# Antibody Fv variants against FMN-dependent NADPH-azoreductase

Target, FMN-dependent NADPH-azoreductase: MKNVLFIYGSLREQSSSKALTLALADRLGDQCIVTIAQIGDLPHFNSDIERNGAVTTFVDQIAAADGIVIVTPEYNYSVPGPLKNAIDWASRPALNSVFKGKPVFVISVSAGALGGVRAQAHLKYILNGMLAQVYPAPEIVVAHSIAAVEDGIFANVATLDFAAENLSGFFDVLDAREAAPE

Starting Fv, numbered sequentially along each chain: VH: EVQLVESGGGLVKPGGSLRLSCAASGFDIEVSWMHWVRQTPEKRLEWVATIRLNPSNTYFPDSVKGRFTISRDNAKNSLYLQMNSLRAEDTAVYYCARNGVQTGPSRPYSDLVWGQGTTVTVSS VL: DIVMTQTPLSLSVTPGQPASISCKSSQRVVYKNGKNVLNWYLQKPGQSPQLLIYYASNRASGVPDRFSGSGSGTDFTLKISRVEAEDVGVYYCMQRLGSQFTFGGGTKVEIK

Predicted starting complex, target first:
Amino acid sequence: MKNVLFIYGSLREQSSSKALTLALADRLGDQCIVTIAQIGDLPHFNSDIERNGAVTTFVDQIAAADGIVIVTPEYNYSVPGPLKNAIDWASRPALNSVFKGKPVFVISVSAGALGGVRAQAHLKYILNGMLAQVYPAPEIVVAHSIAAVEDGIFANVATLDFAAENLSGFFDVLDAREAAPE
Amino acid sequence: EVQLVESGGGLVKPGGSLRLSCAASGFDIEVSWMHWVRQTPEKRLEWVATIRLNPSNTYFPDSVKGRFTISRDNAKNSLYLQMNSLRAEDTAVYYCARNGVQTGPSRPYSDLVWGQGTTVTVSS
Amino acid sequence: DIVMTQTPLSLSVTPGQPASISCKSSQRVVYKNGKNVLNWYLQKPGQSPQLLIYYASNRASGVPDRFSGSGSGTDFTLKISRVEAEDVGVYYCMQRLGSQFTFGGGTKVEIK
Repeated sequence: MKNVLFIYGSLREQSSSKALTLALADRLGDQCIVTIAQIGDLPHFNSDIERNGAVTTFVDQIAAADGIVIVTPEYNYSVPGPLKNAIDWASRPALNSVFKGKPVFVISVSAGALGGVRAQAHLKYILNGMLAQVYPAPEIVVAHSIAAVEDGIFANVATLDFAAENLSGFFDVLDAREAAPE
Repeated sequence: EVQLVESGGGLVKPGGSLRLSCAASGFDIEVSWMHWVRQTPEKRLEWVATIRLNPSNTYFPDSVKGRFTISRDNAKNSLYLQMNSLRAEDTAVYYCARNGVQTGPSRPYSDLVWGQGTTVTVSS
Repeated sequence: DIVMTQTPLSLSVTPGQPASISCKSSQRVVYKNGKNVLNWYLQKPGQSPQLLIYYASNRASGVPDRFSGSGSGTDFTLKISRVEAEDVGVYYCMQRLGSQFTFGGGTKVEIK
């Protein structure tokens, strides 16, 4: 069974990106081995310091994943600082990072009407620059995302159905890569 | 460091109820599938409950379905097993378990991370 | 439910001699990607079960190379090439296809 790493870009206890991530991972959990990344414990990126255990764990999770799903909110027209910081740690060494060749599916959320579309565009630009394989799908942008969360659970069924259908295509690509004989 | 510590075991009469607790540390219980597994006096291992990321997604084998419920409290980082209508065959050591996380090549997702166990004895 | 049948139930081995344990499942325990979702555990006296083999044939970290796993589909084998005193305990196979999982009945390994 393929290993899929889910990353959400908010540290907030009650966040729509977290809620959507957990709902998608739970819905798709019979189709993959689910790992949820913890980015909140990562120190500020600094090339002068050694990796700590949290950084090592995060990088190893990316290396082991057959595919990655990133759910990003939009903060100030872009990706959140904690998410960009996590990427900065995992983008080393520049010639051979764990992102090189890694299949990635991107989803964005926002409280506003645009659903984080600008953060999604920036994240895809970043990932392409690191030679990740960003999966081409219809853009999944979740507008007014706070209203979709009830008691910490993402409850908009139509949104979950649409995202899950598009992730099935992504999962088919991951399955095809794993079906090759060893 | 990941730790799982079970408590609440004891002696109970048939037909009685008991609630087991599992305190988790070193990870957030909310982002992991959690399980209860029991070991009978004959040393057989049996899965008895799973709770997924959505706490309404719970699973049980037929032997305990309808009698046991599984829940968690994210604020306390704790897992619970409520056991009702207990029978002699429910006598076992009950382990709390978490799915292994892929943190390196030697710890695949399908592995279980086990607690210490708590003993439940159902006897007249 | 997938039933896992382990044989033998008990095994008494002269130190340094090989041992072999069989595990058969009532259904295939192979996921769509071809991986056999079958693990082997050793429970030493007084301890919780410890992972030996995952995905039928991969040794877990720190497990000596005298342990090997093989098989696919419904038939799986754990081999110990040379049994040592520290290998005493109960061995379990476990399948994990989906969110539910079941164990074999266990094989007690003792030193003669």

All structures were generated by modelling, and the binding effects were predicted from them rather than measured.

## 1. Heavy-chain T103->F

Heavy-chain T103, in CDR-H3, rested against target T57. Following T103->F, predicted binding was reduced, and the starting design remained the running best. The mutant could not be placed reliably on the target, so poor fit of the bulky ring is only a possible explanation.

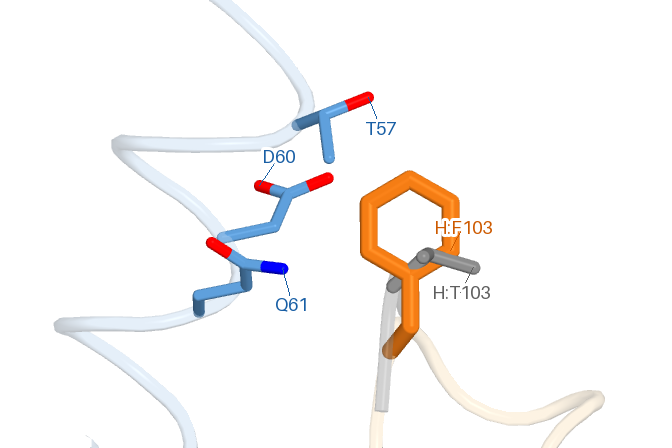
Heavy-chain T103->F with target T57, D60 and Q61, showing the old side chain in gray, the new one in orange and target residues in blue. In every panel, a dashed line is a polar contact in that particular model; the text goes by what most predictions agree on, which may be fewer bonds.

## 2. Heavy-chain Y109->F

Heavy-chain Y109, in CDR-H3, lay against I33 and V34 on a target strand. With Y109->F, predicted binding came out stronger, and this mutant became the running best.

F109 kept only the I33 contact. Elsewhere, light-chain K32 gained a salt bridge to target D172, while heavy-chain R52 lost one to target D26. A less polar ring may have suited the isoleucine, although the shifts elsewhere could have mattered as much.

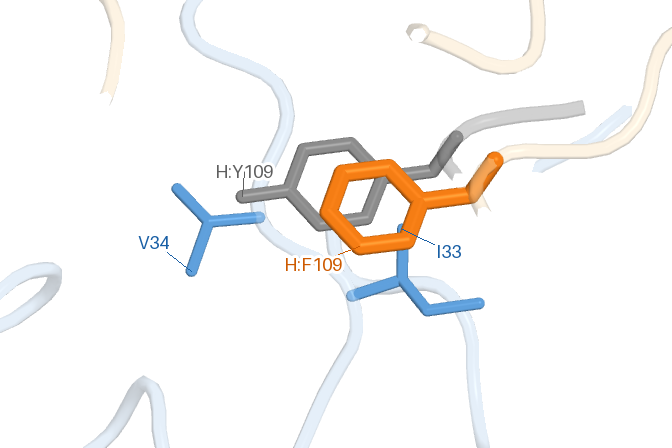
Heavy-chain Y109->F with target I33 and V34.

## 3. Light-chain N33->K

Light-chain N33, in CDR-L1, only grazed target M1, K2, D175 and E178. When it came to N33->K, predicted binding stayed about where it was, and the mutation was not kept.

The lysine leaned on target D175, but light-chain K32 lost its salt bridge to target D172 and light-chain Y31 its hydrogen bond to target K2. Gains and losses probably offset each other.

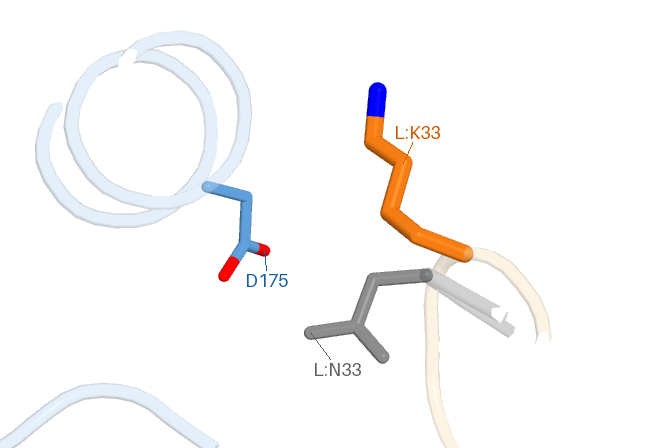
Light-chain N33->K with target D175, the old binder superimposed on the new pose.

## 4. Heavy-chain F109->T

Heavy-chain F109 sat against target I33. Following F109->T, modelled binding was reduced, so phenylalanine stayed. No dependable complex emerged, but the short, polar threonine presumably could not cover the isoleucine as a ring did.

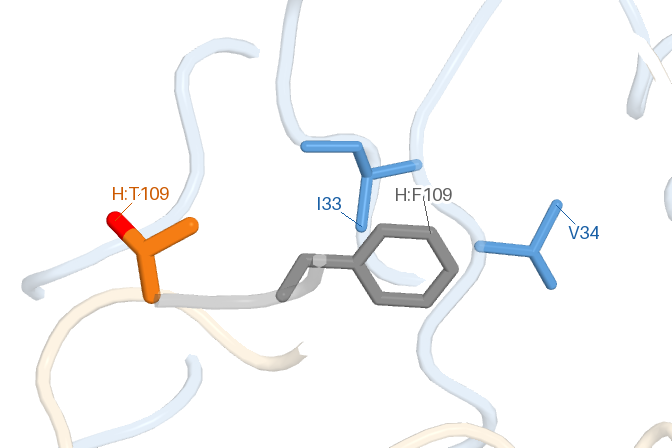
Heavy-chain F109->T with target I33 and V34, the mutant superimposed on the earlier design's pose.

## 5. Heavy-chain P55->G, T103->V and F109->Y, light-chain Y31->H

In the heavy chain, P55 of CDR-H2 brushed target I153, T103 brushed target D60 and Q61, and F109 met target I33. Light-chain Y31, in CDR-L1, lay against target M1 and Q31 and hydrogen-bonded to target K2 and the Q31 backbone.

With these four mutations, predicted binding came out far weaker than for the running best, and none was kept. The binding mode was uncertain. A looser CDR-H2 and the loss of the light-chain tyrosine were plausible costs, but no single mutation could be blamed.

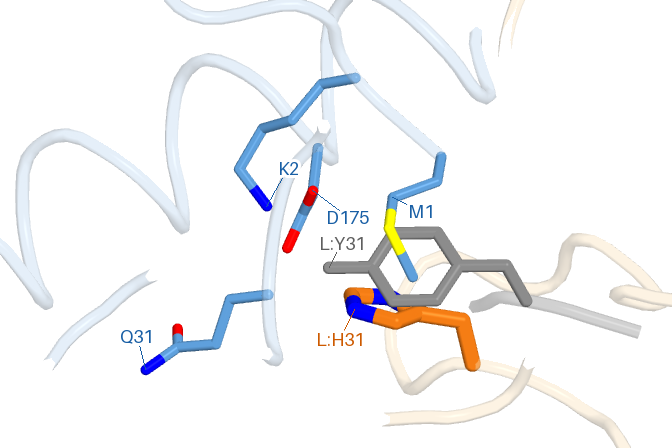
Light-chain Y31->H with target M1, K2, Q31 and D175.

## 6. Light-chain Y31->F

This mutation removed the hydroxyl from light-chain Y31, which contacted target M1 and hydrogen-bonded to target K2 and Q31. When it came to Y31->F, predicted binding got worse, and tyrosine was retained. F31 touched only M1, suggesting that the hydrogen bonds had been useful in this background.

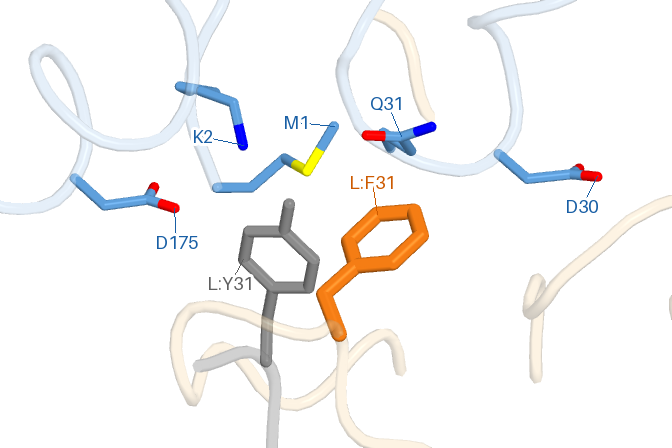
Light-chain Y31->F with target M1, K2, D30, Q31 and D175.

## 7. Heavy-chain W33->F

Heavy-chain W33, in CDR-H1, lay over G29 on a target helix. Following W33->F, predicted binding was greatly enhanced, and the mutant became the running best.

F33 contacted target D26 and V34. In the heavy chain, R52 regained its salt bridge to target D26, Q102 reached target N3 and P105 reached target A63. Light-chain Y31 lost contact with target M1. The smaller ring may have fitted better between helix and strand, letting the other heavy-chain loops settle closer.

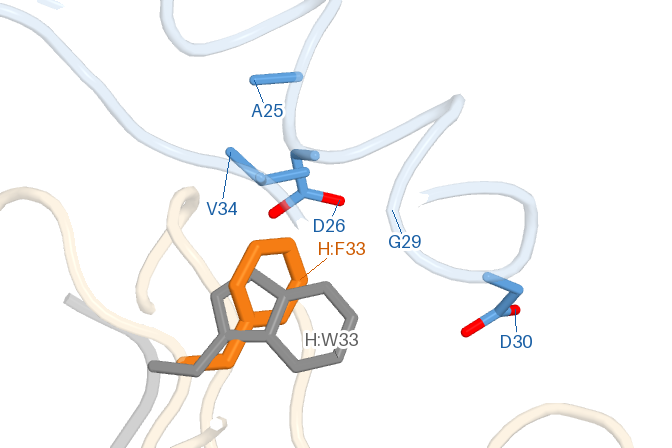
Heavy-chain W33->F with target A25, D26, G29, D30 and V34.

## 8. Heavy-chain N57->Y, G104->N and F109->Q, light-chain K32->A

In the heavy chain, N57 of CDR-H2 hydrogen-bonded to target D26, G104 of CDR-H3 skimmed target D60 and A64, and F109 met target I33. Light-chain K32 lightly touched target Q31. With these mutations, computed binding came out weaker than for the running best, and they were dropped.

Y57 rested on target D26 without the hydrogen bond, N104 grazed target A64, Q109 still met target I33, and A32 had no lasting contact. The lost hydrogen bond or a polar amide beside isoleucine may have hurt, but the effects could not be separated.

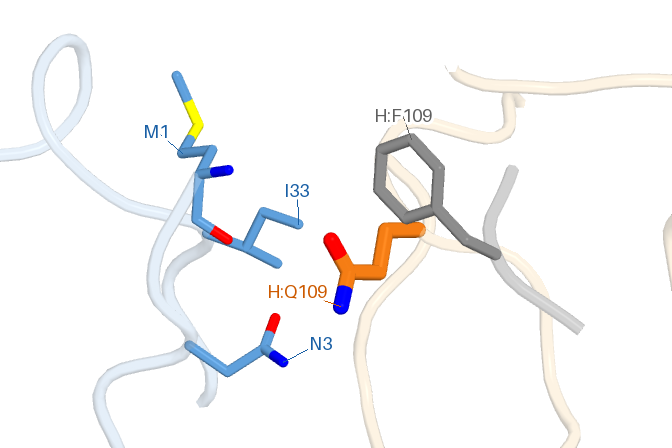
Heavy-chain F109->Q with target M1, N3 and I33.

## 9. Heavy-chain G100->L

Heavy-chain G100, in CDR-H3, made only marginal contact with target I33. When it came to G100->L, predicted binding got far worse, so glycine stayed.

The leucine found no consistent partner. Despite some gains elsewhere, heavy-chain F33, N54 and Q102 lost contact with target D26, I153 and N3, respectively. Glycine probably allowed a loop shape that a bulky side chain disturbed.

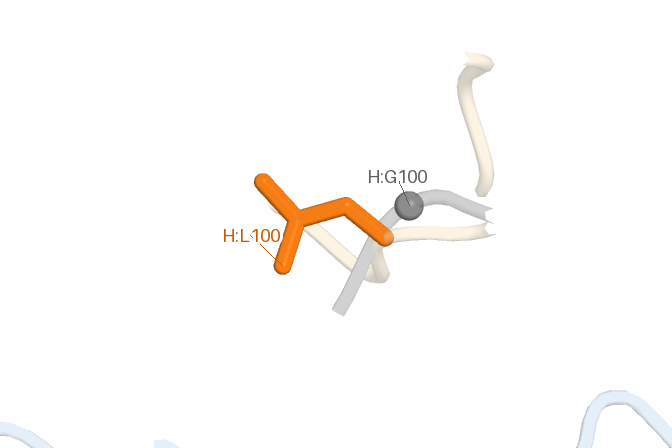
Heavy-chain G100->L, the old binder superimposed on the new pose, with no target residue near enough to draw.

## 10. Heavy-chain F109->Y

Heavy-chain F109 still lay against target I33. Following F109->Y, predicted binding was essentially unaltered, and the running best kept phenylalanine.

Tyrosine made the same contact, and heavy-chain V31 picked up target L22. The advantage of phenylalanine in mutant 2 apparently depended on the background, which then included heavy-chain W33.

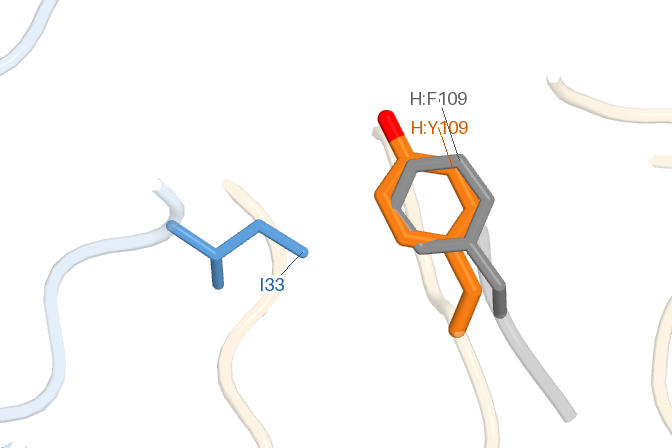
Heavy-chain F109->Y with target I33.

## 11. Heavy-chain P105->G

Heavy-chain P105, in CDR-H3, nestled against A63 and A64 on a target helix. With P105->G, predicted binding came out far weaker than for the running best, and proline was retained.

Glycine made no persistent contact, and target D26 lost both its contact with heavy-chain F33 and its salt bridge to heavy-chain R52. Proline likely supplied a nonpolar surface for the alanines while stiffening the loop.

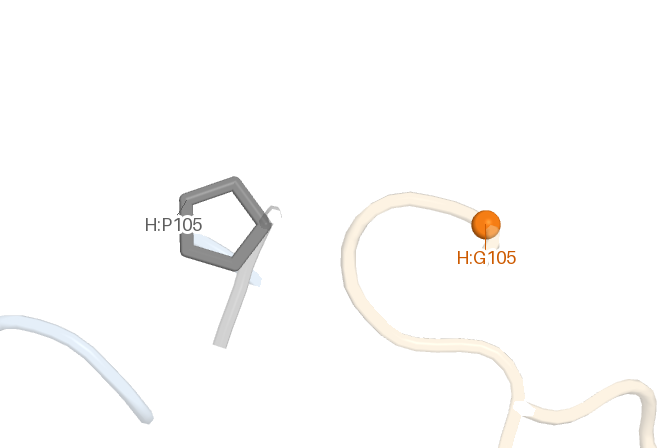
Heavy-chain P105->G, the old binder superimposed on the new pose, with no target residue near enough to draw.

## 12. Light-chain Y31->L

By this point, light-chain Y31 simply leaned on target Q31. When it came to Y31->L, modelled binding stayed about where it was, and the mutation was not kept.

Leucine only brushed target M1. Unlike in mutant 6, the tyrosine had no hydrogen bonds to the target to lose, which may explain the tolerance.

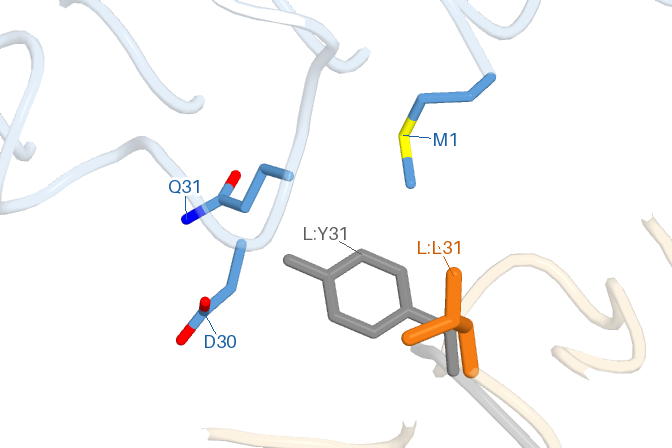
Light-chain Y31->L with target M1, D30 and Q31.

## 13. Heavy-chain V31->L and F109->Y, light-chain Y31->H and N33->D

Heavy-chain V31, in CDR-H1, contacted target I36, and heavy-chain F109 met target I33. Light-chain Y31 leaned on target Q31, while light-chain N33 grazed target D175. Following the four mutations, predicted binding was essentially unaltered, and the running best stood.

Heavy-chain L31 spanned target L22, I36 and Q38, and Y109 kept target I33, but heavy-chain F33 lost target V34. Light-chain H31 only skimmed target D30 and Q31, and light-chain D33 put a negative charge near target D175. Broader nonpolar contact may have balanced these costs.

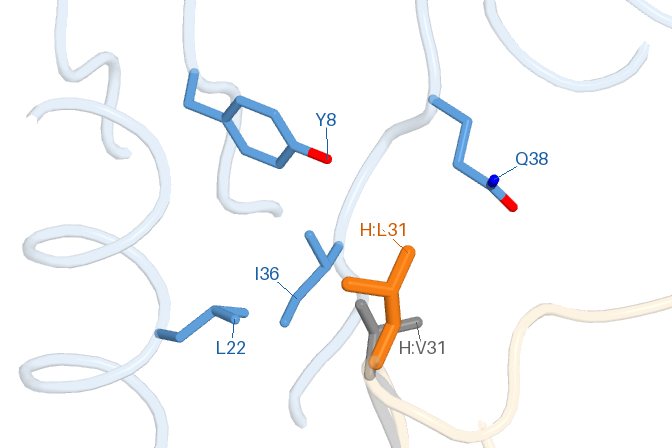
Heavy-chain V31->L with target Y8, L22, I36 and Q38.

## 14. Heavy-chain S32->H, Q102->P and R107->K, light-chain N33->D

Heavy-chain S32 (CDR-H1) and R107 (CDR-H3) had no lasting target contacts. Heavy-chain Q102 touched target N3 and A64, and its backbone hydrogen-bonded to target T35. Light-chain N33 grazed target D175. With these mutations, predicted binding came out stronger than for the running best, and all four were kept.

Heavy-chain H32 and K107 remained unengaged, and P102 retained only target N3. Light-chain D33 hydrogen-bonded to the target M1 backbone and touched target D175 despite their like charges. Heavy-chain D28 gained a hydrogen bond to target Q38, while heavy-chain R52 lost its salt bridge to target D26. Proline may have stiffened CDR-H3, but the contacts did not clearly explain the gain, and no mutation was tested alone.

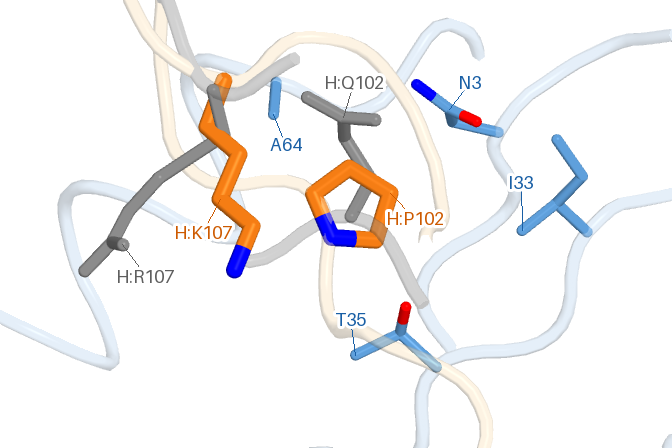
Heavy-chain Q102->P and R107->K with target N3, I33, T35 and A64.

## Overall best and what the target favored

Mutant 14 ranked highest, with a confidently modelled interface and far better predicted binding than the start. It carried heavy-chain S32->H, W33->F, Q102->P, R107->K and Y109->F, plus light-chain N33->D.

Final Fv: VH: EVQLVESGGGLVKPGGSLRLSCAASGFDIEVHFMHWVRQTPEKRLEWVATIRLNPSNTYFPDSVKGRFTISRDNAKNSLYLQMNSLRAEDTAVYYCARNGVPTGPSKPFSDLVWGQGTTVTVSS VL: DIVMTQTPLSLSVTPGQPASISCKSSQRVVYKDGKNVLNWYLQKPGQSPQLLIYYASNRASGVPDRFSGSGSGTDFTLKISRVEAEDVGVYYCMQRLGSQFTFGGGTKVEIK

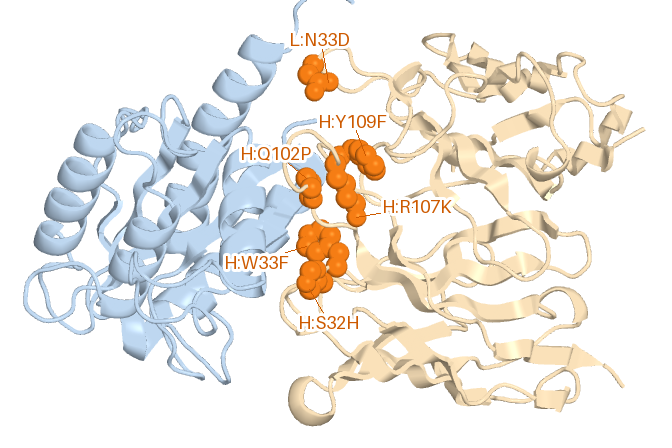
The final complex, with the target pale blue, the binder pale orange and side chains that differ from the start as orange spheres.

The predictions favored an interface carried mainly by the heavy chain. Its nonpolar V31, F33 and L53 covered the target helix and strand around L22, G29, V34 and I36. Heavy-chain E30 and R52 formed salt bridges to target K18 and D30, and heavy-chain N57 hydrogen-bonded to target D26.

In the heavy chain, the clearest preferences were phenylalanine over tryptophan at 33, glycine at 100 and proline at 105. Position 109 did best with an aromatic ring, and either phenylalanine or tyrosine served once F33 was present. Light-chain 31 appeared to need tyrosine only where it formed hydrogen bonds, as it did in the final design. The predictions argued against removing that hydroxyl when bonded and, in the heavy chain, against bulk at 100 or 103, glycine at 105 and a small polar residue at 109.